# Shaping a nanobody against HypA

A lone phenylalanine, on a loop just past a helix, is the only aromatic residue at this site on the hydrogenase maturation factor HypA from Polaromonas naphthalenivorans. Beside it runs a largely hydrophobic strand, with charged residues around the rim.

Target sequence: MHEASLAGGILKLVEDAARREAFQRVTVLRLEVGQLAGVELRALKFALEAIAPGTALDGARLEFEEPAGQAWCMACSQTVPLAARGMACTGCGSYQLQPTGGTELRVMDMLVADE

Starting nanobody: QVQLVESGGGLVQPGGSLRLSCAASGFSPGRFRRYTLGWFRQAPGQGLEAVAAISGRGGSTYYADSVKGRFTISRDNSKNTLYLQMNSLRAEDTAVYYCAAGRVIGSHRPEYFSYWGQGTLVTVSS

Predicted structure:
């Protein structure tokens, strides 16, 4: 699944960081997943929890930041909020929207431990 | 047993420079370089603001937008010391500056820092 592949990539980033920064496990992992990132948070959380045992993410608390979606409306020439891809401009009802915010998908930071 | 002690604060005119130092002691050999270090500040009546942070090996830095281009964070792992070079100082930089250390990757959130100094006052005034 899409979220399963993302979880694998996140784990790889974390384990690469563990080798580089010499830590054994993550106690808190903070992720930034924008409203327009195309990611279902519950599915991503489940996937991360499923792959965590025996890894640096074993037992980590997962925290999510959800930056709000925003888009440029080409019809009314303004930036408008956009809660999900495929929705219309809240100002004029046009679908001619270009996302300008809320597409983030990244590891923000992590709290780590030696054991 | 870990202690962080700031020094180098004082009174300076706008446009001037100061260099803050933070001496760390009490870390087991080889452990200081594993910590992310940060400078935080608190102006009167304000909350705590992250000013700059630097990774354990010194390869990654963070700066608040208000200080970018004026302040430089650095560390010397052989001396267990953190520095903040502050140039082009402004009145709004007046604050108590704190050194902090945490076992954290990529964060400047104060709640992730386990060790804190007592602070050194920087006053920028005519």
């Amino acid at each position: 699944m899409h979220e399963a592949s993302l979880a694998g990539g996140i784990l790889k980033l974390v384990e690469d960081a563990a080798r580089r920064e010499a830590f054994q496990r993550v106690t808190v992992l903070r992720l930034e997943v924008g409203q327009l990132a195309g990611v279902e948070l519950r599915a991503l959380k489940f996937a991360l929890e499923a792959i965590a045992p025996g890894t640096a993410l074993d037992g980590a608390r997962l925290e999510f930041e959800e930056p709000a979606g925003q888009a440029w409306c080409m019809a009314c020439s303004q930036t408008v909020p956009l809660a999900a891809r495929g929705m219309a401009c809240t100002g004029c009802g046009s679908y001619q929207l270009q996302p300008t915010g809320g597409t983030e998908l990244r590891v923000m930071d992590m709290l780590v431990a030696d054991e | 047993q870990v202690q962080l002690v700031e020094s180098g604060g004082g009174l300076v005119q706008p446009g001037g420079s100061l260099r803050l130092s933070c001496a760390a002691s009490g870390f087991s050999p080889g452990r200081f370089r594993r910590y992310t270090l940060g400078w935080f500040r608190q102006a009167p009546g304000q909350g705590l603001e992250a000013v700059a942070a630097i990774s354990g090996r010194g390869g990654s830095t963070y700066y608040a937008d208000s200080v970018k281009g004026r302040f430089t964070i650095s560390r010397d792992n052989s001396k267990n010391t953190l520095y903040l070079q502050m140039n082009s100082l402004r009145a709004e930089d007046t604050a108590v500056y704190y050194c902090a250390a945490g076992r954290v990757i990529g964060s400047h959130r104060p709640e992730y820092f386990s060790y804190w100094g007592q602070g050194t006052l920087v006053t920028v005034s005519s």

Nothing here is measured in a lab: the structures are computed, and each effect is a model's judgment of the interface. Numbering is sequential along each chain and follows no antibody scheme.

At the start, the binder's CDR3 lies along the strand, with Arg103 and Ile105 making backbone hydrogen bonds to target Val112 and Met110. Binder Arg31 and Arg34 in CDR1 join Arg103 in salt bridges to target Asp114, while CDR2 reaches the helix. Each round makes one or more swaps in the parent, the best binder so far, and is compared with it.

## Round 1: p.Ile105Ser

With p.Ile105Ser in CDR3, the predicted effect is probably negative, and the parent stays. The isoleucine nestles among target Glu21, Phe23, Met110 and Val112. Serine keeps the backbone bond to Met110 and adds a hydrogen bond to Glu21, but no longer reaches Phe23 or Val112. The polar contact seems a poor trade for that hydrophobic packing.

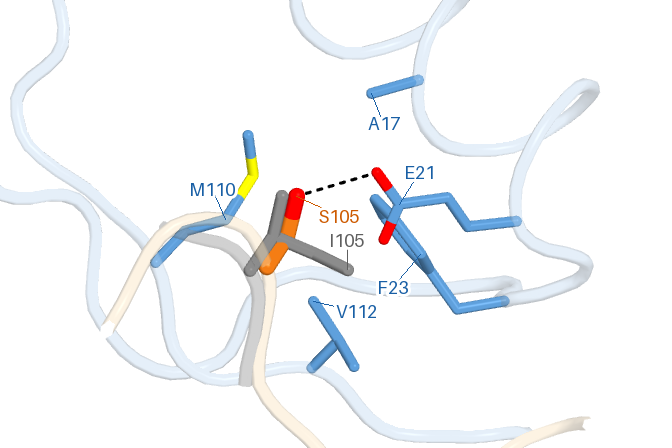
The p.Ile105Ser swap, old side chain in gray and new in orange, with target Glu21, Phe23, Met110 and Val112 in blue. Only one of the repeated predictions is pictured each time, with dashes for its possible hydrogen bonds; only those that persist from model to model count as bonds in the text.

## Round 2: p.Val104Tyr, p.Gly106Tyr, p.Ser107Asn

Together, p.Val104Tyr, p.Gly106Tyr and p.Ser107Asn make the nanobody less likely to bind, by the model, and are dropped. In the parent, this CDR3 stretch follows the target strand: Val104 rests on Leu111, Gly106 grazes Met108 and Asp109, and Ser107 hydrogen-bonds to Asp109. The variant cannot be placed reliably, so crowding by the tyrosines is only a guess.

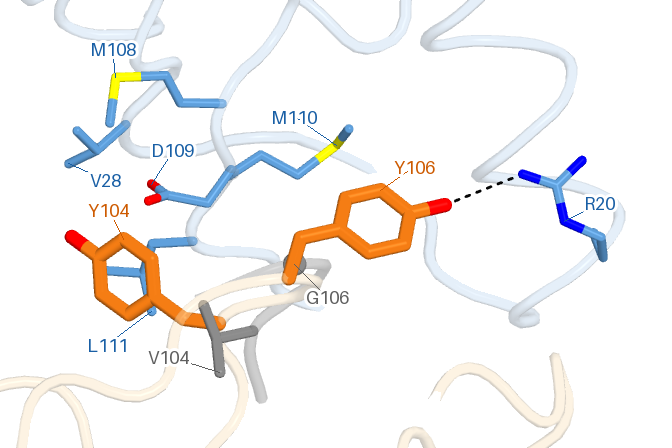
The p.Val104Tyr and p.Gly106Tyr swaps, with target Met108, Asp109, Met110 and Leu111.

## Round 3: p.Arg34Leu, p.Val104Ile, p.Ile105Glu

The predicted effect of p.Arg34Leu in CDR1 with p.Val104Ile and p.Ile105Glu in CDR3 is strongly negative, so the parent stands. No trustworthy arrangement of the complex emerges. Leucine cannot form the salt bridge to target Asp114, and glutamate would bring a charge to the hydrophobic patch at target Phe23, beside acidic Glu21. The glutamate is my main suspect, but no swap is isolated.

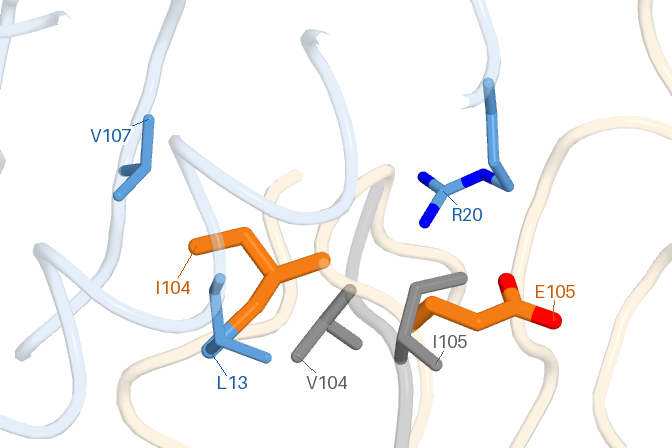
The p.Ile105Glu and p.Val104Ile swaps, with the parent overlaid on the variant's placement and target Leu13, Arg20 and Val107 drawn.

## Round 4: p.Arg109Asp

Reversing a CDR3 charge with p.Arg109Asp has a negative predicted effect, and the arginine is retained. Binder Arg109 lies against target Arg30, positive beside positive. Aspartate turns this into a salt bridge, and binder Arg34 gains a hydrogen bond to the backbone of target Ala22. These apparent gains do not explain the result, though the target's nearby Glu63 and Asp109 may disfavor another acid.

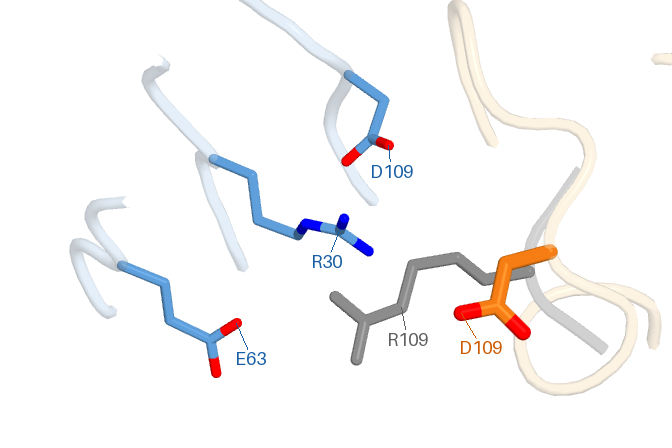
The binder's p.Arg109Asp swap, with target Arg30, Glu63 and Asp109.

## Round 5: p.Arg57Ile, p.Gly58Ser

In CDR2, p.Arg57Ile with p.Gly58Ser leaves predicted binding about the same, and the pair is not adopted. The arginine's hydrogen bond to the backbone of target Arg20 disappears. Instead, Ile57 leans on target Glu21, Ser58 hydrogen-bonds to it, and binder Arg34 reaches the backbone of target Ala22. Gains and losses appear to cancel.

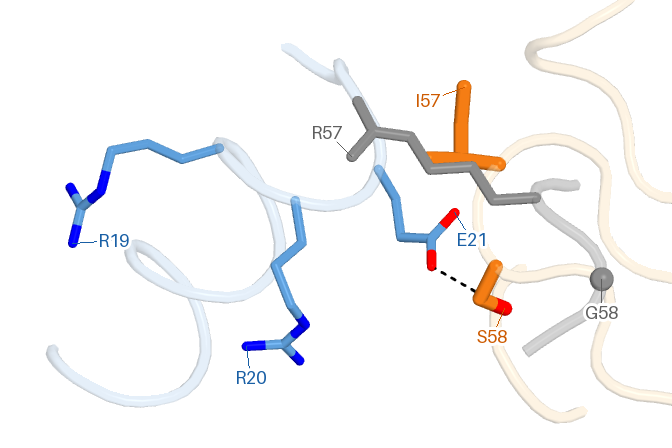
The p.Arg57Ile and p.Gly58Ser swaps, with target Arg19, Arg20 and Glu21.

## Round 6: p.Arg57Ser

By the model, p.Arg57Ser makes the nanobody more likely to bind, and this becomes the parent. Position 57 gives up target Arg20 and hydrogen-bonds to target Glu21 through both backbone and side chain. Binder Ser55 gains a bond to the same glutamate, which the Gly56 backbone also holds. A small hydroxyl side chain plausibly lets CDR2 close around the carboxylate as a nest of donors.

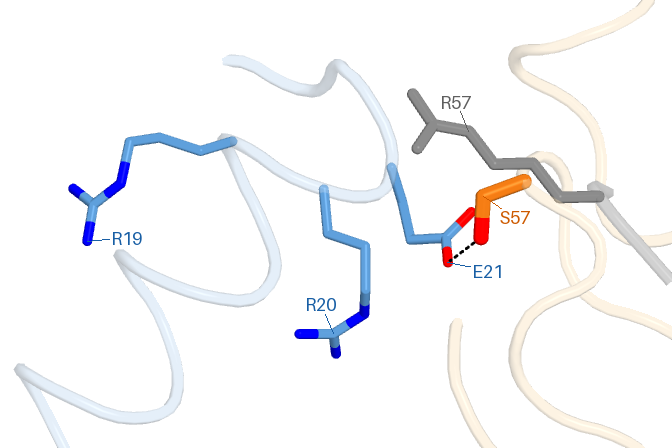
The p.Arg57Ser swap, with target Arg19, Arg20 and Glu21.

## Round 7: p.Ser55Arg

For p.Ser55Arg in CDR2, the prediction is negative, and serine stays. Arginine replaces the hydrogen bond to target Glu21 with a salt bridge, but the backbones of binder Gly56 and Ser57 let go of that glutamate, and binder Ile105 loses target Phe23. New bonds from binder Arg103 to the target backbone at Glu21 and Ala22 apparently fail to compensate.

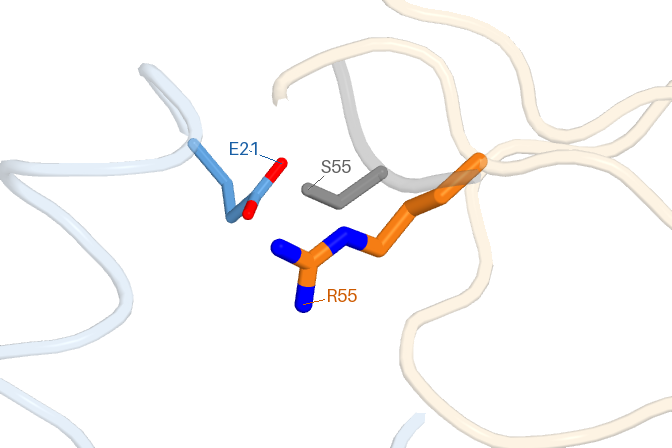
The p.Ser55Arg swap, with target Glu21.

## Round 8: p.Ser57Ile, p.Gly58Ser, p.Ser114Gln

A variant carrying p.Ser57Ile, p.Gly58Ser and p.Ser114Gln is less likely to bind, by the model, and is set aside. Ile57 keeps its backbone bond to target Glu21 but trades the hydroxyl bond for packing against Glu21 and Ala22. Binder Ser58 now bonds to Glu21, while Ser55 and Gly56 release it. Binder position 114, in CDR3, has no lasting contact before or after, so the rearranged CDR2 is the likelier cause.

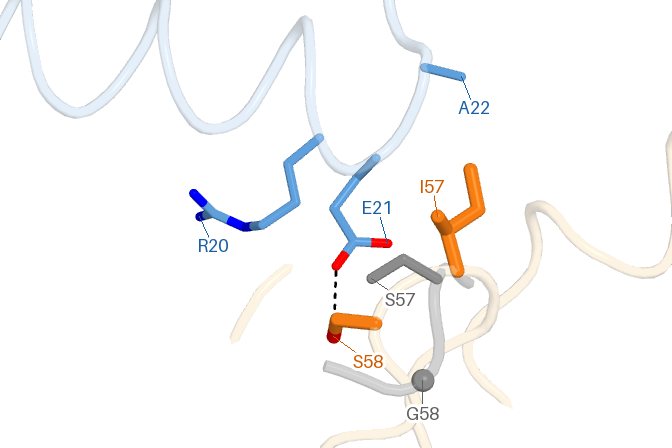
The p.Ser57Ile and p.Gly58Ser swaps, with target Arg20, Glu21 and Ala22.

## Round 9: p.Ser55Tyr, p.Gly56Arg, p.Tyr112Trp

Combining p.Ser55Tyr and p.Gly56Arg in CDR2 with p.Tyr112Trp in CDR3 has a roughly neutral predicted effect, leaving the parent in place. Where Tyr112 touches target Leu111, tryptophan also covers Val28, Arg30, Asp109 and Met110. Binder Arg56 forms a salt bridge with target Glu21, but positions 55 and 57 lose their bonds to it, and binder Arg34 loses its bridge to target Asp114. Broader packing may offset the polar losses.

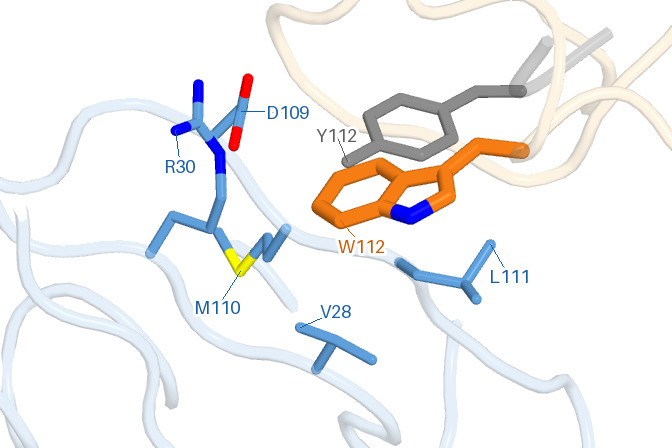
The p.Tyr112Trp swap, with target Val28, Arg30, Asp109, Met110 and Leu111.

## Round 10: p.Ser57Gln, p.Gly58Ser

Binding is less likely, by the model, after p.Ser57Gln and p.Gly58Ser, and neither is kept. Glutamine lies against target Glu21 and Ala22 without the serine's hydrogen bonds. Binder Ser58 bonds to Glu21, but Ser55 and Gly56 again lose hold of it. As in round 8, opening the nest seems to cost more than is gained elsewhere, here including a bond from binder Tyr112 to target Arg30.

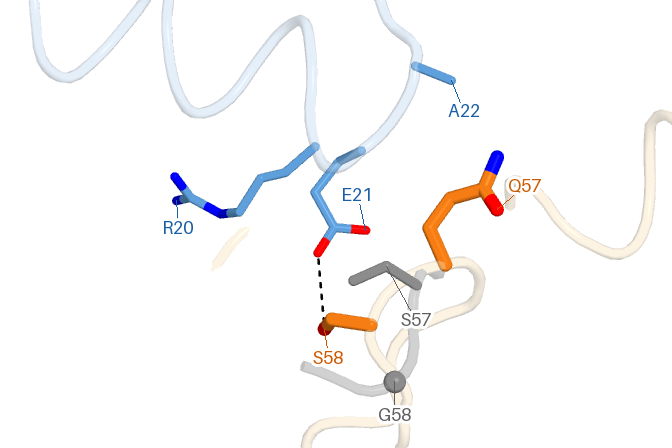
The p.Ser57Gln and p.Gly58Ser swaps, with target Arg20, Glu21 and Ala22.

## Round 11: p.Arg103His

The CDR3 swap p.Arg103His has a slightly negative predicted effect and is not taken forward. Histidine preserves the backbone bond and packing with target Val112 but loses the salt bridge to target Asp114, and binder Ile105 slips off Val112. The surviving backbone pairing may soften the loss, as may new bonds from binder Arg33 and Arg34 to the target backbone at Arg20 and Ala22.

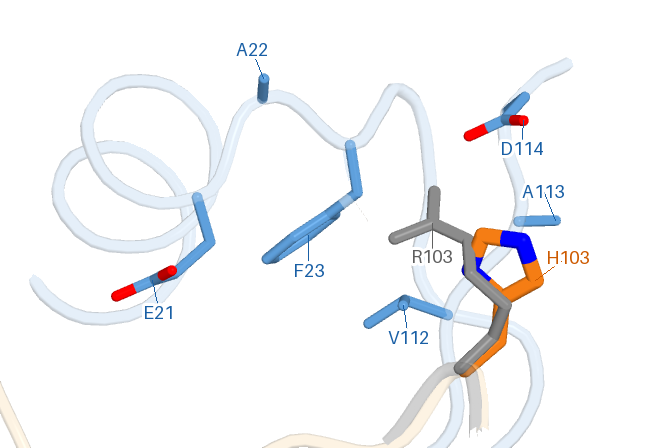
The p.Arg103His swap, with target Ala22, Phe23, Val112 and Asp114.

## Round 12: p.Arg33Ser, p.Ser55Thr, p.Ser114Gln

With p.Arg33Ser, p.Ser55Thr and p.Ser114Gln, one in each CDR, the model finds the nanobody far less likely to bind, and the parent remains. Of the original residues, only Ser55 has a steady contact, its bond to target Glu21. Threonine's methyl group might disturb that nest, but the variant's placement is too uncertain to tell, and the contacts do not explain so large a drop.

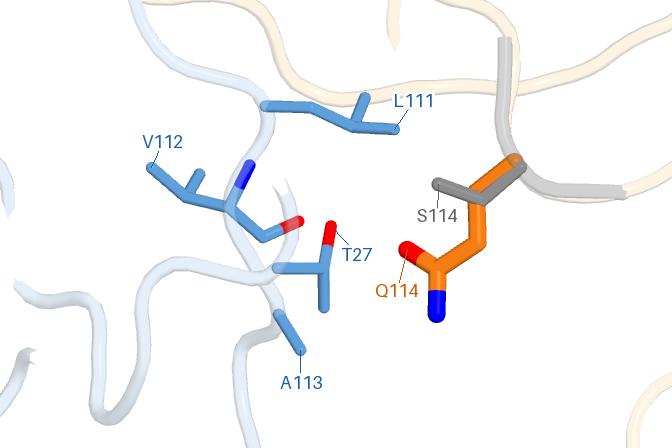
The p.Ser114Gln swap, with the parent overlaid on the variant's placement and target Thr27, Leu111, Val112 and Ala113 drawn.

## Round 13: p.Arg34Leu, p.Ile105Val, p.Tyr112Asp

The predicted effect of p.Arg34Leu, p.Ile105Val and p.Tyr112Asp is positive, and all three enter the parent. In CDR1, Leu34 forfeits the bridge to target Asp114. In CDR3, Val105 loses target Val112 but still sits against Glu21, Phe23 and Met110, its backbone bond intact.

Binder Asp112 stays against target Leu111 and forms a salt bridge with target Arg30, despite lying near the target's acidic Asp109. Meanwhile, binder Arg109 gains bridges to target Glu65 and Asp109. This network of alternating charges is a plausible source of the gain, although no single swap can be credited.

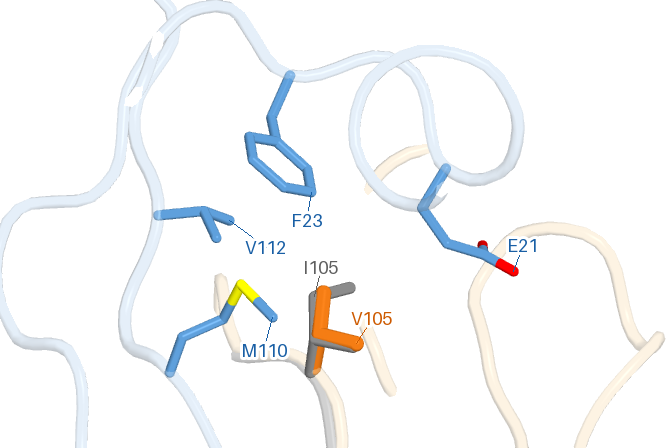
The p.Ile105Val swap, with target Glu21, Phe23, Met110 and Val112.

## Round 14: p.Leu34Arg, p.Thr36Ser

In CDR1, p.Leu34Arg and p.Thr36Ser make binding slightly more likely, by the model, and both are carried forward. Leucine only brushes the target, whereas the restored arginine lies against target Asp114 and renews the salt bridge. Binder position 36 has no steady contact with either side chain, so the bridge is the likelier explanation, though an indirect effect of serine remains possible.

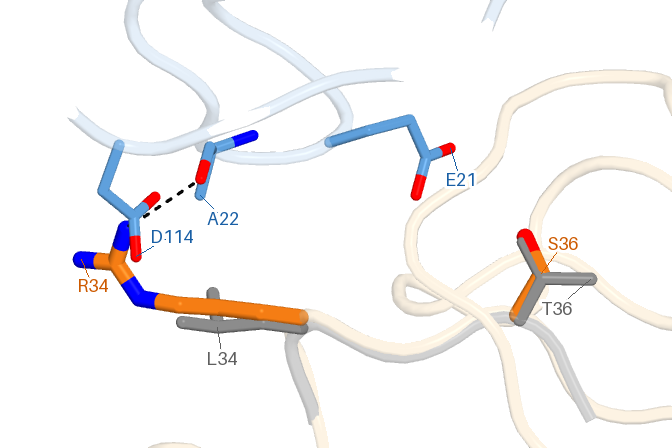
The p.Leu34Arg and p.Thr36Ser swaps, with target Glu21, Ala22 and Asp114.

## Round 15: p.Ser57Trp

Enlarging a CDR2 side chain with p.Ser57Trp gives a slightly negative predicted effect, so serine is kept. Tryptophan covers target Glu21 and Ala22, retains the position's backbone bond and adds one to the Glu21 backbone. The serine's hydroxyl bond is gone, and binder Gly58 replaces Gly56 in holding Glu21. The new packing seems to repay much of the loss.

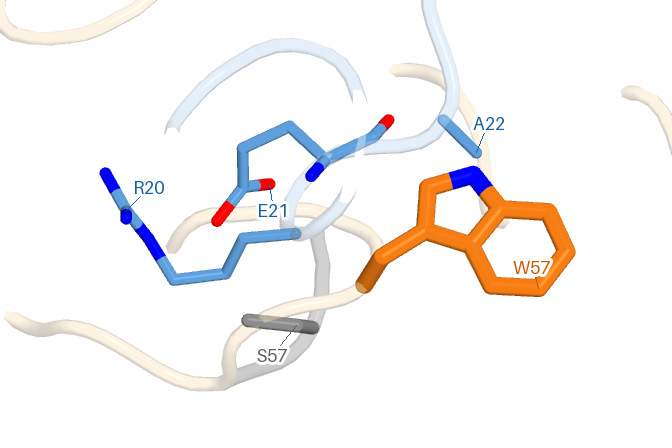
The p.Ser57Trp swap, with target Arg20, Glu21 and Ala22.

## Round 16: p.Arg34Leu, p.Ser57Tyr

After p.Arg34Leu and p.Ser57Tyr, the nanobody is about as likely to bind, by the model, and the parent is unchanged. Leu34 loses the bridge to target Asp114, but binder Tyr35 hydrogen-bonds to that aspartate and binder Arg31 engages target Glu115. Tyr57 keeps its backbone bond and rests on target Glu21 and Ala22, while binder Gly56 and Val105 lose their Glu21 contacts. Aromatic packing and the CDR1 adjustment may balance these losses.

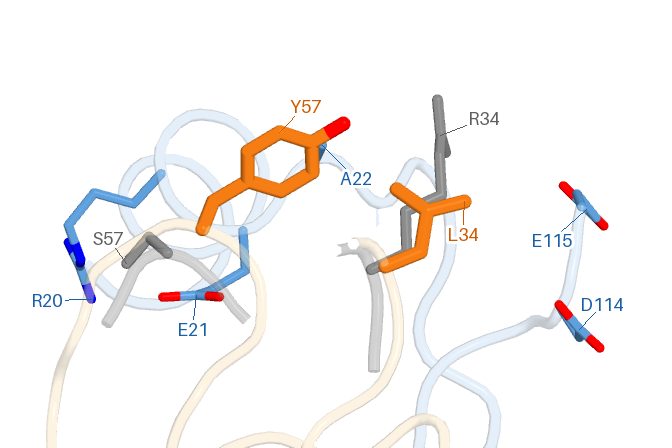
The p.Ser57Tyr and p.Arg34Leu swaps, with target Glu21, Ala22, Asp114 and Glu115.

## What this target wants

The best design is the parent from round 14, which differs from the start by p.Thr36Ser, p.Arg57Ser, p.Ile105Val and p.Tyr112Asp. By the model, it is far more likely to bind than the starting nanobody, and its interface is predicted with confidence.

Final nanobody: QVQLVESGGGLVQPGGSLRLSCAASGFSPGRFRRYSLGWFRQAPGQGLEAVAAISGSGGSTYYADSVKGRFTISRDNSKNTLYLQMNSLRAEDTAVYYCAAGRVVGSHRPEDFSYWGQGTLVTVSS

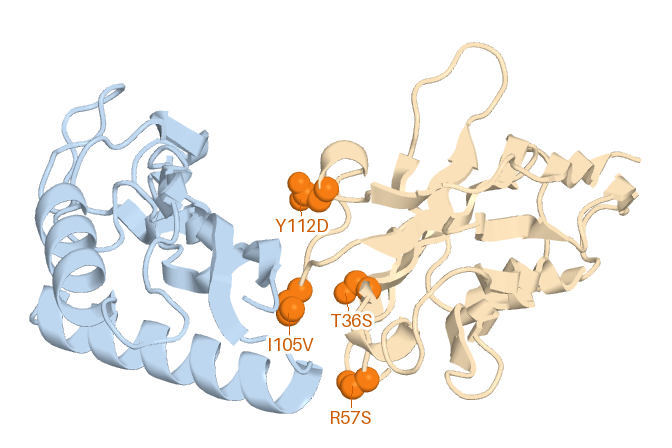
The whole final complex, with the target in pale blue, the binder in pale orange and side chains that differ from the start as orange spheres.

The predictions favor a CDR3 that pairs its backbone with the target strand through binder positions 103 and 105. Binder Val104 covers target Leu111, and position 105 suits a branched hydrophobic residue, valine or isoleucine, against target Phe23 and Met110.

Around that core, they favor matched charges. Binder arginines at 31, 34 and 103 surround target Asp114, although the one at 34 can be spared in some combinations. Binder Asp112 pairs with target Arg30, and binder Arg109 with target Glu65 and Asp109. For target Glu21, the favored partner is a compact CDR2 nest of Ser55, Gly56 and Ser57, with aromatic residues at 57 coming close.

The predictions argue against arginine at binder position 55, aspartate at 109 and probably a polar residue at 105. On evidence from combined swaps only, they also disfavor tyrosines at 104 and 106, and replacing Ser57 with isoleucine or glutamine alongside Ser58. A new salt bridge does not ensure better predicted binding, so weigh it against the neighboring charges and the hydrogen bonds it displaces.